The target is a protein from Oceanithermus containing an antitoxin Xre/MbcA/ParS-like toxin-binding domain. Its site combines a mostly nonpolar patch of helix and loop with the last helix and short tail of the chain shown. The binder is an antibody Fv. Nothing here is measured: all structures and effects on binding are computed.

Target sequence: MLTPVKELRSKRGRYDTRRIADYLGIPLKQVAEATRVSRQLLYQHPDAPKAQARAAAIERIIADLQTLYGSPEAVRAWMKTPAPVFGDQTAWEMIRLEPQGLEAVEAYVENLKEGNP

Starting binder: VH: EVQLQESGPSLVKPSQTLSLTCSVTGDSITSGSLSWIRKFPGNKLEYMGYISKSGYTIYHPSLKSRISITRDTSKNQYYLQLNSVTTEDTATYYCASTKYNVWGAGTTVTVSS VL: DIVLTQSPATLSVTPGDSVSLSCRASQSVSKLLHWYQQKSHESPRLLIKYASERVSGIPSRFSGSGSGTDFTLSINSVETEDFGMYFCQQSSLQPYTFGGGTKLEIK

Computed backbone of the complex, before any changes:
């Protein structure tokens, strides 16, 4: 389900990485790591096309989590809480640092959103 | 109407590999996901693992060293492999899909010499 | 792991009685708590998802409530077909876990 997390979008409706940083309460450097672009690019162009695919995936994860947990505070906590299924890394660390970490977190959230059998 | 049906051996010897198939009818699995759940004697349910639409897997940490969940979209089947089984793996095994809100009928596997 | 404790372990009731089954989580699961029914020799059947959302086709006598750590499944006017096992299951944190079950049996 698409959540109305409007503060994550630019004026043109593209994903705004600075707003992702603000929403999660994290440095822009970490969003640059997560979107696989330089911090300098994101500083100058927070909705840069190169960041859009991964920014879109991150926004979808955030939107789904907000629907499931009901508050931005709960979503931030979830993203920053170590989990055994991630080898005691956080979901945000998985997205930033692991080669297939975004896909792992997407699968996890997909499973949460489906309500599981 | 979507249906799931588990199949495989009803008896497996300790230390062997348990291999089960979940056959899906009524829709293609190419964009679907699936969970494996087992029920031990005494009515204890355990969520074993999950395979996502993209094929990424999530396993119960206690099973991670010996479980594998895979699929073959050309055969419209999902698979469970559990290595190095013991008598404690005796259970009824279910495949289940939340998208269709359906569980298979279950297959009972006994691990015994 | 999140432990789900269901109580009571057994409920003995007469058809027509109304009952409540409890599920308590060892930490908050928000509303990510689901209820299943399993009758003898059948697969589990999902009754309630997300604490309170009744699944299509489930009779209106079943309802769920709760959030966080304390959850209740209510059955108004139990029918003979309702006897069996009831399990709660959380999907807040992997590994997903089930409660130990409540057996609803005829008195």
């Amino acid at each position: 389900m698409l959540t109305p997390v409007k503060e994550l979008r630019s004026k043109r409706g593209r994903y705004d990485t600075r707003r992702i940083a603000d929403y999660l309460g994290i440095p822009l450097k970490q969003v640059a790591e997560a979107t696989r672009v330089s911090r300098q690019l994101l500083y100058q162009h927070p909705d840069a096309p190169k960041a859009q695919a991964r920014a879109a995936a991150i926004e979808r994860i955030i939107a789904d989590l907000q629907t499931l947990y009901g508050s931005p505070e709960a979503v931030r906590a979830w993203m920053k809480t170590p989990a055994p299924v991630f080898g005691d890394q956080t979901a945000w660390e998985m997205i930033r640092l692991e080669p297939q970490g975004l896909e792992a977190v997407e699968a996890y959230v997909e499973n949460l959103k489906e309500g599981n059998p | 109407e979507v249906q799931l049906q588990e199949s495989g051996p009803s008896l497996v010897k300790p230390s062997q590999t348990l291999s089960l198939t979940c056959s899906v009818t009524g829709d293609s699995i190419t964009s679907g996901s699936l969970s494996w759940i087992r029920k031990f004697p005494g009515n204890k349910l355990e969520y074993m693992g999950y395979i996502s639409k993209s094929g990424y897997t999530i396993y119960h940490p206690s099973l991670k060293s010996r479980i594998s969940i895979t699929r073959d979209t050309s055969k419209n089947q999902y698979y469970l492999q559990l290595n190095s089984v013991t008598t404690e793996d005796t259970a009824t095994y279910y495949c289940a899909s939340t998208k269709y809100n359906v569980w298979g009928a279950g297959t009972t596997v006994t691990v015994s010499s | 792991d999140i432990v789900l404790t269901q109580s009571p372990a057994t409920l003995s009731v007469t058809p027509g009685d109304s009952v409540s089954l409890s599920c308590r989580a060892s930490q908050s699961v928000s509303k990510l708590l689901h209820w299943y029914q399993q009758k003898s020799h059948e697969s589990p059947r999902l009754l309630i998802k997300y604490a309170s959302e009744r699944v299509s086709g489930i009779p209106s006598r079943f309802s769920g409530s709760g959030s966080g750590t304390d959850f209740t499944l209510s059955i108004n006017s139990v029918e003979t077909e309702d006897f069996g096992m009831y399990f709660c299951q959380q999907s807040s944190l992997q590994p997903y876990t089930f409660g130990g079950g409540t057996k609803l049996e005829i008195k």

Binder residues are marked HC (heavy chain) or LC (light chain), and unmarked residues belong to the target. Numbering is sequential along each chain, not by an antibody scheme. Each design is compared with the parent sequence, the best one so far.

## Design 1

With HC Lys53Arg, HC Tyr56Leu and LC Gln94Phe, the binder is predicted to bind less tightly. In the parent, HC Lys53 forms a salt bridge with Glu110, HC Tyr56 covers Ala104 and Ala107, and LC Gln94 lies against Val85 and hydrogen-bonds to Asn111 and the Tyr108 backbone. The variant cannot be placed reliably, so the cause is unresolved. The parent stays.

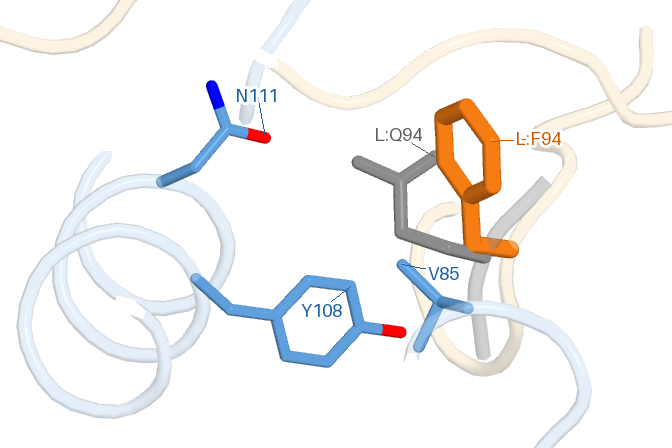
LC Gln94Phe near Val85, Tyr108 and Asn111, with the old side chain gray, the new one orange and target residues blue. The close-ups each come from a single predicted structure, whose polar contacts are dashed; the text goes by what most predictions agree on, which may be fewer bonds.

## Design 2

Due to LC Tyr96Ile, the modelled interaction is reinforced. The tyrosine in CDR-L3 hydrogen-bonds to Asn111 and the Leu112 backbone, whereas isoleucine only grazes Asn111 and Asn116. LC Tyr50 also loses contact with Leu68 and Gly115. These losses do not explain the gain, though a smaller side chain may accommodate the target's tail more easily. The edit is carried forward.

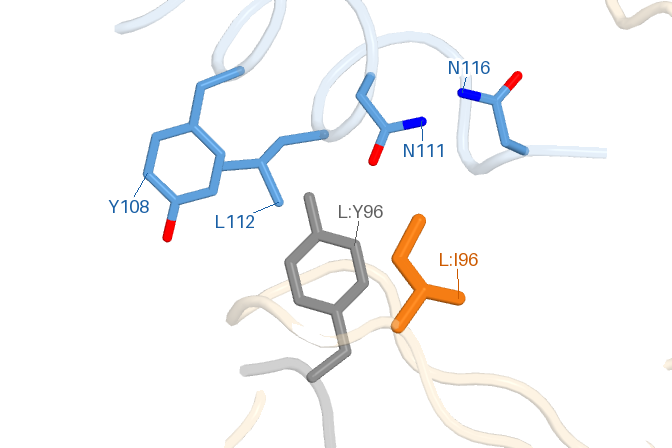
LC Tyr96Ile with Tyr108, Asn111, Leu112 and Asn116.

## Design 3

In this model, HC Tyr56Phe, HC Ile58Phe and LC Ser30Leu appear to leave the binder better at binding. In CDR-H2, HC Phe56 keeps Glu103 and Ala104 but trades Ala107 for Gln100, while HC Phe58 keeps Tyr108 and trades Ala107 for Val85. LC Leu30 meets Tyr69, where serine has no lasting contact in the parent. Added nonpolar contact plausibly outweighs hydrogen bonds lost at Glu110 and Asn111. All three edits are kept.

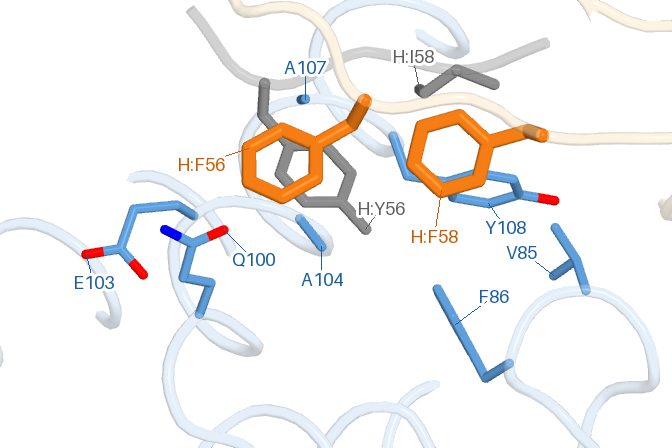
HC Tyr56Phe and HC Ile58Phe with Val85, Gln100, Glu103, Ala104, Ala107 and Tyr108.

## Design 4

HC Thr98Gly, LC Lys31Leu and LC Ile96Tyr may render the binder less potent than the parent, according to the prediction. In CDR-H3, HC Gly98 replaces side-chain contact with Glu114 and Asn116 by a backbone hydrogen bond to Asn116. Neither residue at LC 31 engages the target steadily. LC Tyr96 regains its bond to Asn111, but it reverses the favorable edit of design 2 and is the likeliest cause. The parent stays.

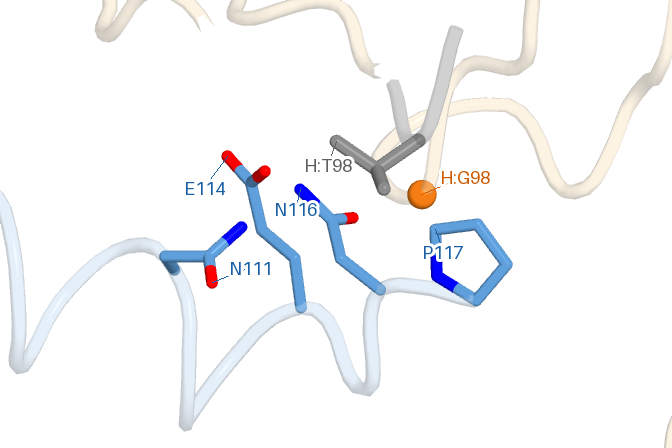
HC Thr98Gly with Asn111, Glu114, Asn116 and Pro117.

## Design 5

With HC Phe56Leu and LC Leu32Ile, predicted binding is far weaker. The parent's HC Phe56 spans Gln100, Glu103 and Ala104, and LC Leu32 rests against Tyr69. Shorter reach at the first position or branching nearer the backbone at the second could spoil the fit, but the variant has no dependable placement to show which. Both edits are dropped.

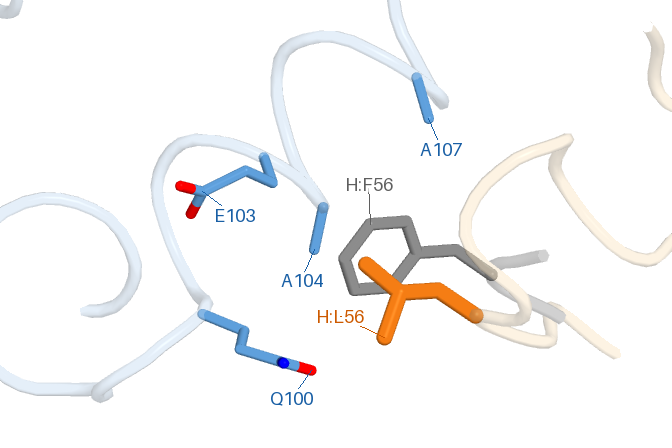
HC Phe56Leu with Gln100, Glu103, Ala104 and Ala107.

## Design 6

Due to HC Thr98Gly alone, the computed interaction is neither reinforced nor undermined to any clear degree. Threonine's contacts with Glu114 and Asn116 give way to a hydrogen bond between the backbones of HC Gly98 and Pro117. The side chain therefore seems dispensable, which points to the LC edits in design 4. The parent is retained.

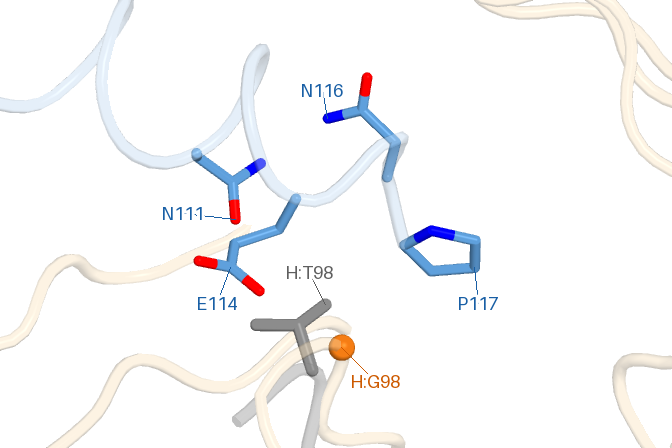
HC Thr98Gly beside Asn111, Glu114, Asn116 and Pro117.

## Design 7

In this model, HC Thr98Gly, LC Ala51His and LC Ile96Tyr appear to leave the binder worse at binding. HC Gly98 only brushes Glu114 and Pro117, and LC 51 has no lasting contact before or after. LC Tyr96 lies against Leu112 and Asn116, while LC Gln94 loses its hydrogen bond to Tyr108. The tyrosine is again suspect, though not isolated here. None of the edits is kept.

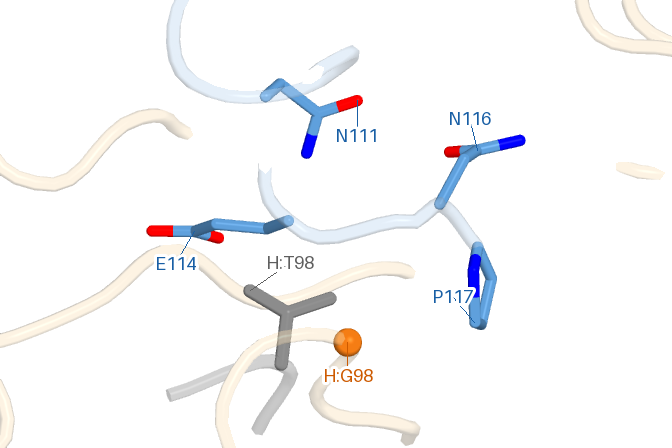
HC Thr98Gly near Asn111, Glu114, Asn116 and Pro117.

## Design 8

HC Lys99Arg, LC Val29Gly and LC Gln94Gly may render the binder more potent in prediction. None of the new residues contacts the target steadily, so LC Gln94's hold on Tyr108 is given up. In CDR-L1, LC Lys31 takes over Tyr69 from LC Leu30, and LC Leu32 gains Leu68 and Leu112. The glycines may let the LC loops settle differently, an indirect effect that cannot be assigned to one edit. All three enter the parent sequence.

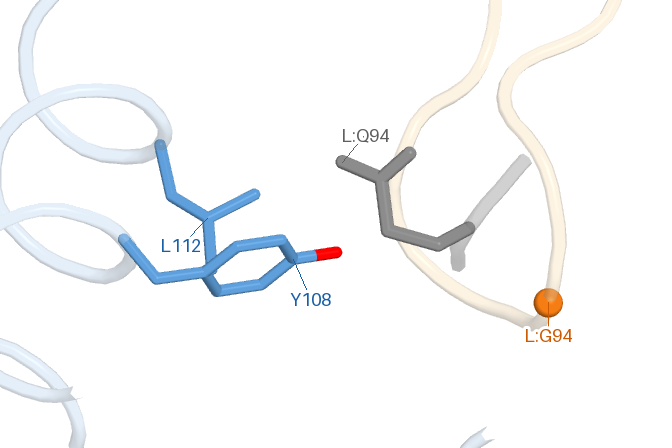
LC Gln94Gly with Tyr108 and Leu112.

## Design 9

With HC Tyr50Gly, HC Ser52Gly and LC Leu32Val, the binder is expected to bind far less tightly. The edits remove the ring lying against Asn111, a slight contact with Ala107, and part of the side chain that meets Leu68 and Leu112. Lost packing on both chains is a plausible cause, although the variant's position on the target is uncertain. The parent stays.

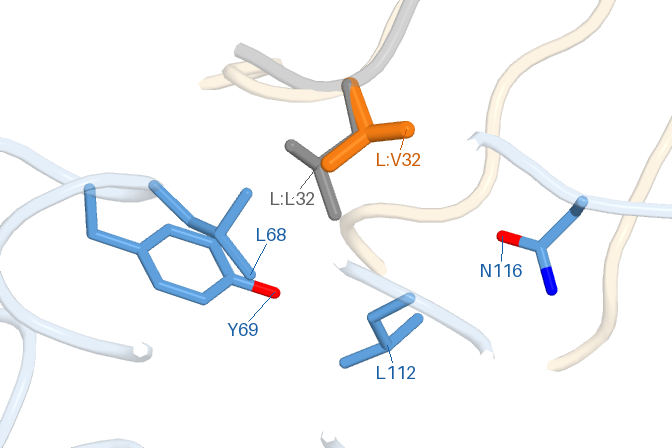
LC Leu32Val laid onto the parent's pose, with Leu68, Tyr69, Leu112 and Asn116.

## Design 10

Due to HC Thr98Gly, LC Gly29Val and LC Lys31Arg, the predicted interaction is undermined. HC Gly98 keeps only faint contact with the tail, and LC Arg31 lacks lysine's contacts with Leu68 and Tyr69. LC Val29, like the glycine, does not engage the target, yet LC Leu32 loses Leu112. This suggests that CDR-L1 partly reverts to its earlier arrangement. The edits are dropped.

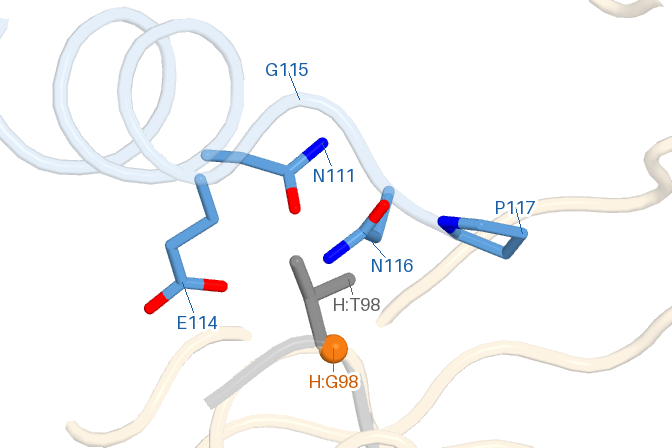
HC Thr98Gly with Asn111 and the tail from Glu114 to Pro117.

## Design 11

In this model, HC Ser35Thr, HC Tyr50Leu and HC Phe58Ile appear to leave the binder far worse at binding. HC Thr35 bonds to Asn111 instead of holding Pro117. HC Leu50 still meets Asn111, and HC Ile58 keeps Tyr108 but loses Ala104 and Ala107. Aliphatic side chains probably cover this helix less well than rings, and the loss at Pro117 may contribute. The parent stays.

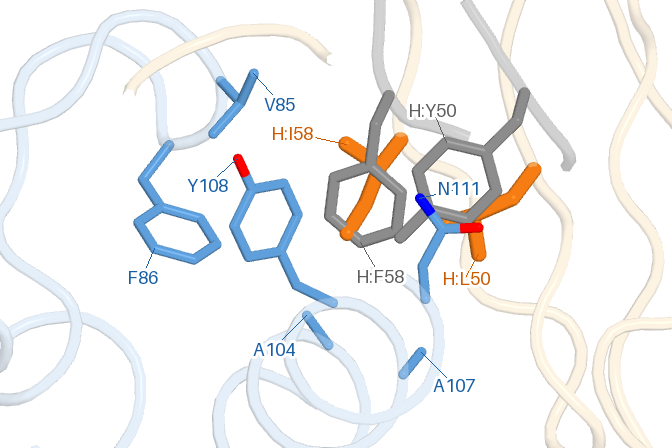
HC Phe58Ile and HC Tyr50Leu with Val85, Ala104, Ala107, Tyr108 and Asn111.

## Design 12

HC Ser35Thr, HC Tyr59Phe and HC Arg99Leu may render the modelled binder less potent. HC 59 and HC 99 have no lasting target contact in either form. HC Thr35 still touches Pro117 but lacks serine's hydrogen bond to its backbone, and HC Tyr47 loses Pro117 too. The added methyl group may crowd this pocket. None of the edits is kept.

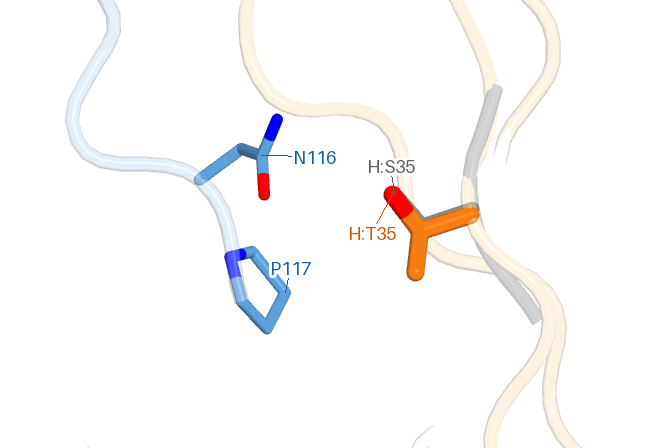
HC Ser35Thr with Asn116 and Pro117.

## Design 13

With HC Phe56Ala and HC Phe58Trp, the binder is predicted to bind far less tightly. The two parent rings together cover Gln100, Glu103, Ala104, Ala107 and Tyr108. Alanine probably cannot reach across this surface, and tryptophan may be too bulky, but no reliable complex emerges to separate these possibilities. The parent stays.

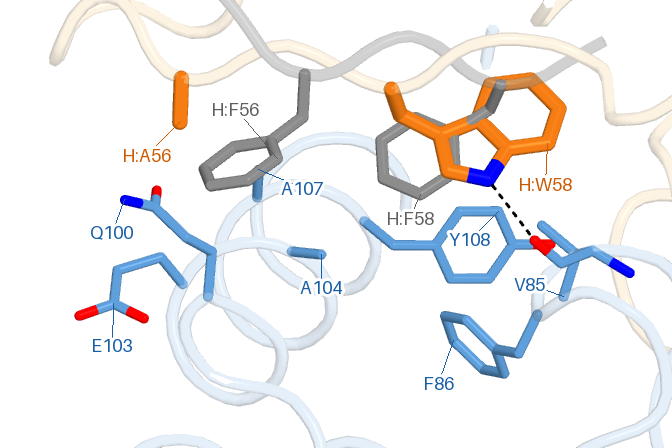
HC Phe58Trp and HC Phe56Ala with Val85, Gln100, Glu103, Ala104, Ala107 and Tyr108.

## Design 14

Due to HC Thr98Gly and LC Lys31Leu, the computed interaction is reinforced. HC Gly98 gives up packing against Glu114 and Asn116 but bonds to the Pro117 backbone through its own. LC Leu31 only skims Tyr69, where lysine meets both Leu68 and Tyr69. The gains lie nearby: HC Ser33 bonds to Glu114, HC Ser52 meets Ala107, and the LC Leu30 backbone bonds to Tyr69. The same pair appears in design 4, with LC Tyr96 and an earlier parent, so its effect seems to depend on context. Both edits are carried forward.

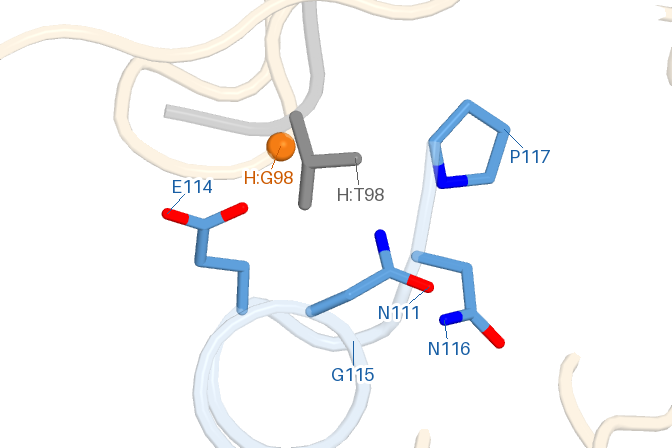
HC Thr98Gly beside Asn111, Glu114, Gly115, Asn116 and Pro117.

## Design 15

In this model, HC Ser54Asn, HC Phe56Lys and LC Tyr50Phe appear to leave the binder about as good at binding as before. HC Asn54 loses a marginal contact with Ala107. HC Lys56 leaves Ala104 but lies along Glu103 and Ala107 and hydrogen-bonds to Gln100. LC Phe50 keeps Leu68 and Gly115, but without a hydroxyl it cannot bond to the backbone of Leu112, Lys113 and Gly115. Gains and losses may cancel. The parent is retained.

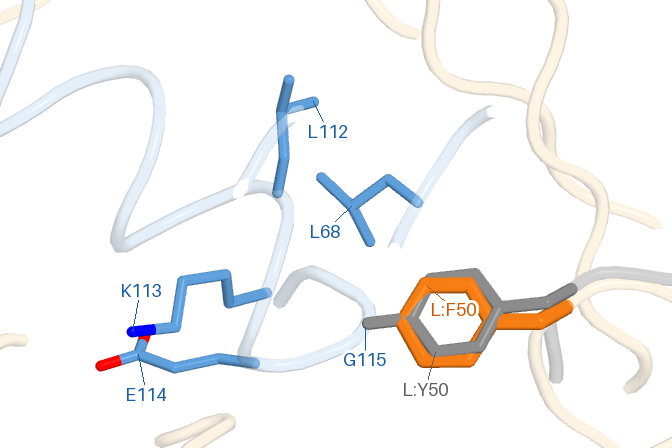
LC Tyr50Phe with Leu68, Leu112, Lys113, Glu114 and Gly115.

## Final design and target preferences

Design 14 is the best overall, with a confidently modelled interface and predicted binding far stronger than at the start. It carries HC Tyr56Phe, HC Ile58Phe, HC Thr98Gly, HC Lys99Arg, LC Val29Gly, LC Ser30Leu, LC Lys31Leu, LC Gln94Gly and LC Tyr96Ile.

Final binder: VH: EVQLQESGPSLVKPSQTLSLTCSVTGDSITSGSLSWIRKFPGNKLEYMGYISKSGFTFYHPSLKSRISITRDTSKNQYYLQLNSVTTEDTATYYCASGRYNVWGAGTTVTVSS VL: DIVLTQSPATLSVTPGDSVSLSCRASQSGLLLLHWYQQKSHESPRLLIKYASERVSGIPSRFSGSGSGTDFTLSINSVETEDFGMYFCQQSSLGPITFGGGTKLEIK

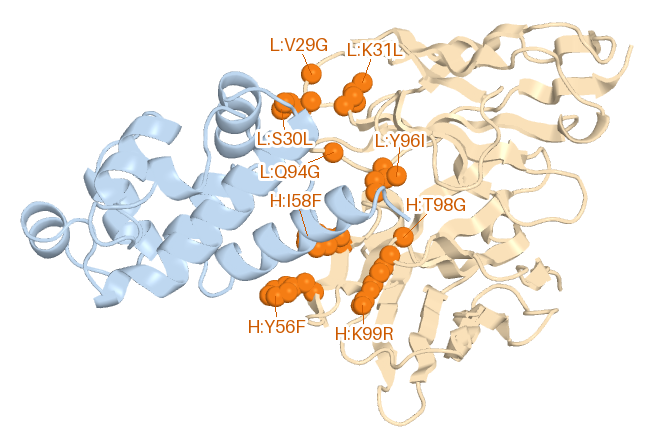
The final complex, with the target pale blue, the binder pale orange and side chains that differ from the start as orange spheres.

The predictions favor broad coverage of the target's last helix, with HC Tyr50 against Asn111 and HC Phe58 over Val85, Ala107 and Tyr108. HC 56 seems to need reach: aromatic rings and lysine are accommodated, whereas every design with leucine or alanine there fares worse. On the nonpolar patch, they favor LC Leu30 against Tyr69, Ala74, Ala77 and Trp78, and LC Leu32 against Leu68, Tyr69 and Leu112, with glycines at LC 29 and LC 94 possibly easing the fit.

Around the tail, they favor compact residues, namely HC Ser35, HC Gly98 and LC Ile96, with HC Ile37, HC Tyr47, HC Trp103 and LC Tyr36 enclosing Pro117. HC Ser33 bonds to Glu114, and LC Tyr50 to the adjoining target backbone. The predictions disfavor tyrosine at LC 96 despite its hydrogen bonds. On weaker evidence from combined edits, they also disfavor threonine at HC 35, smaller residues at HC 50, isoleucine or tryptophan at HC 58, and isoleucine or valine at LC 32.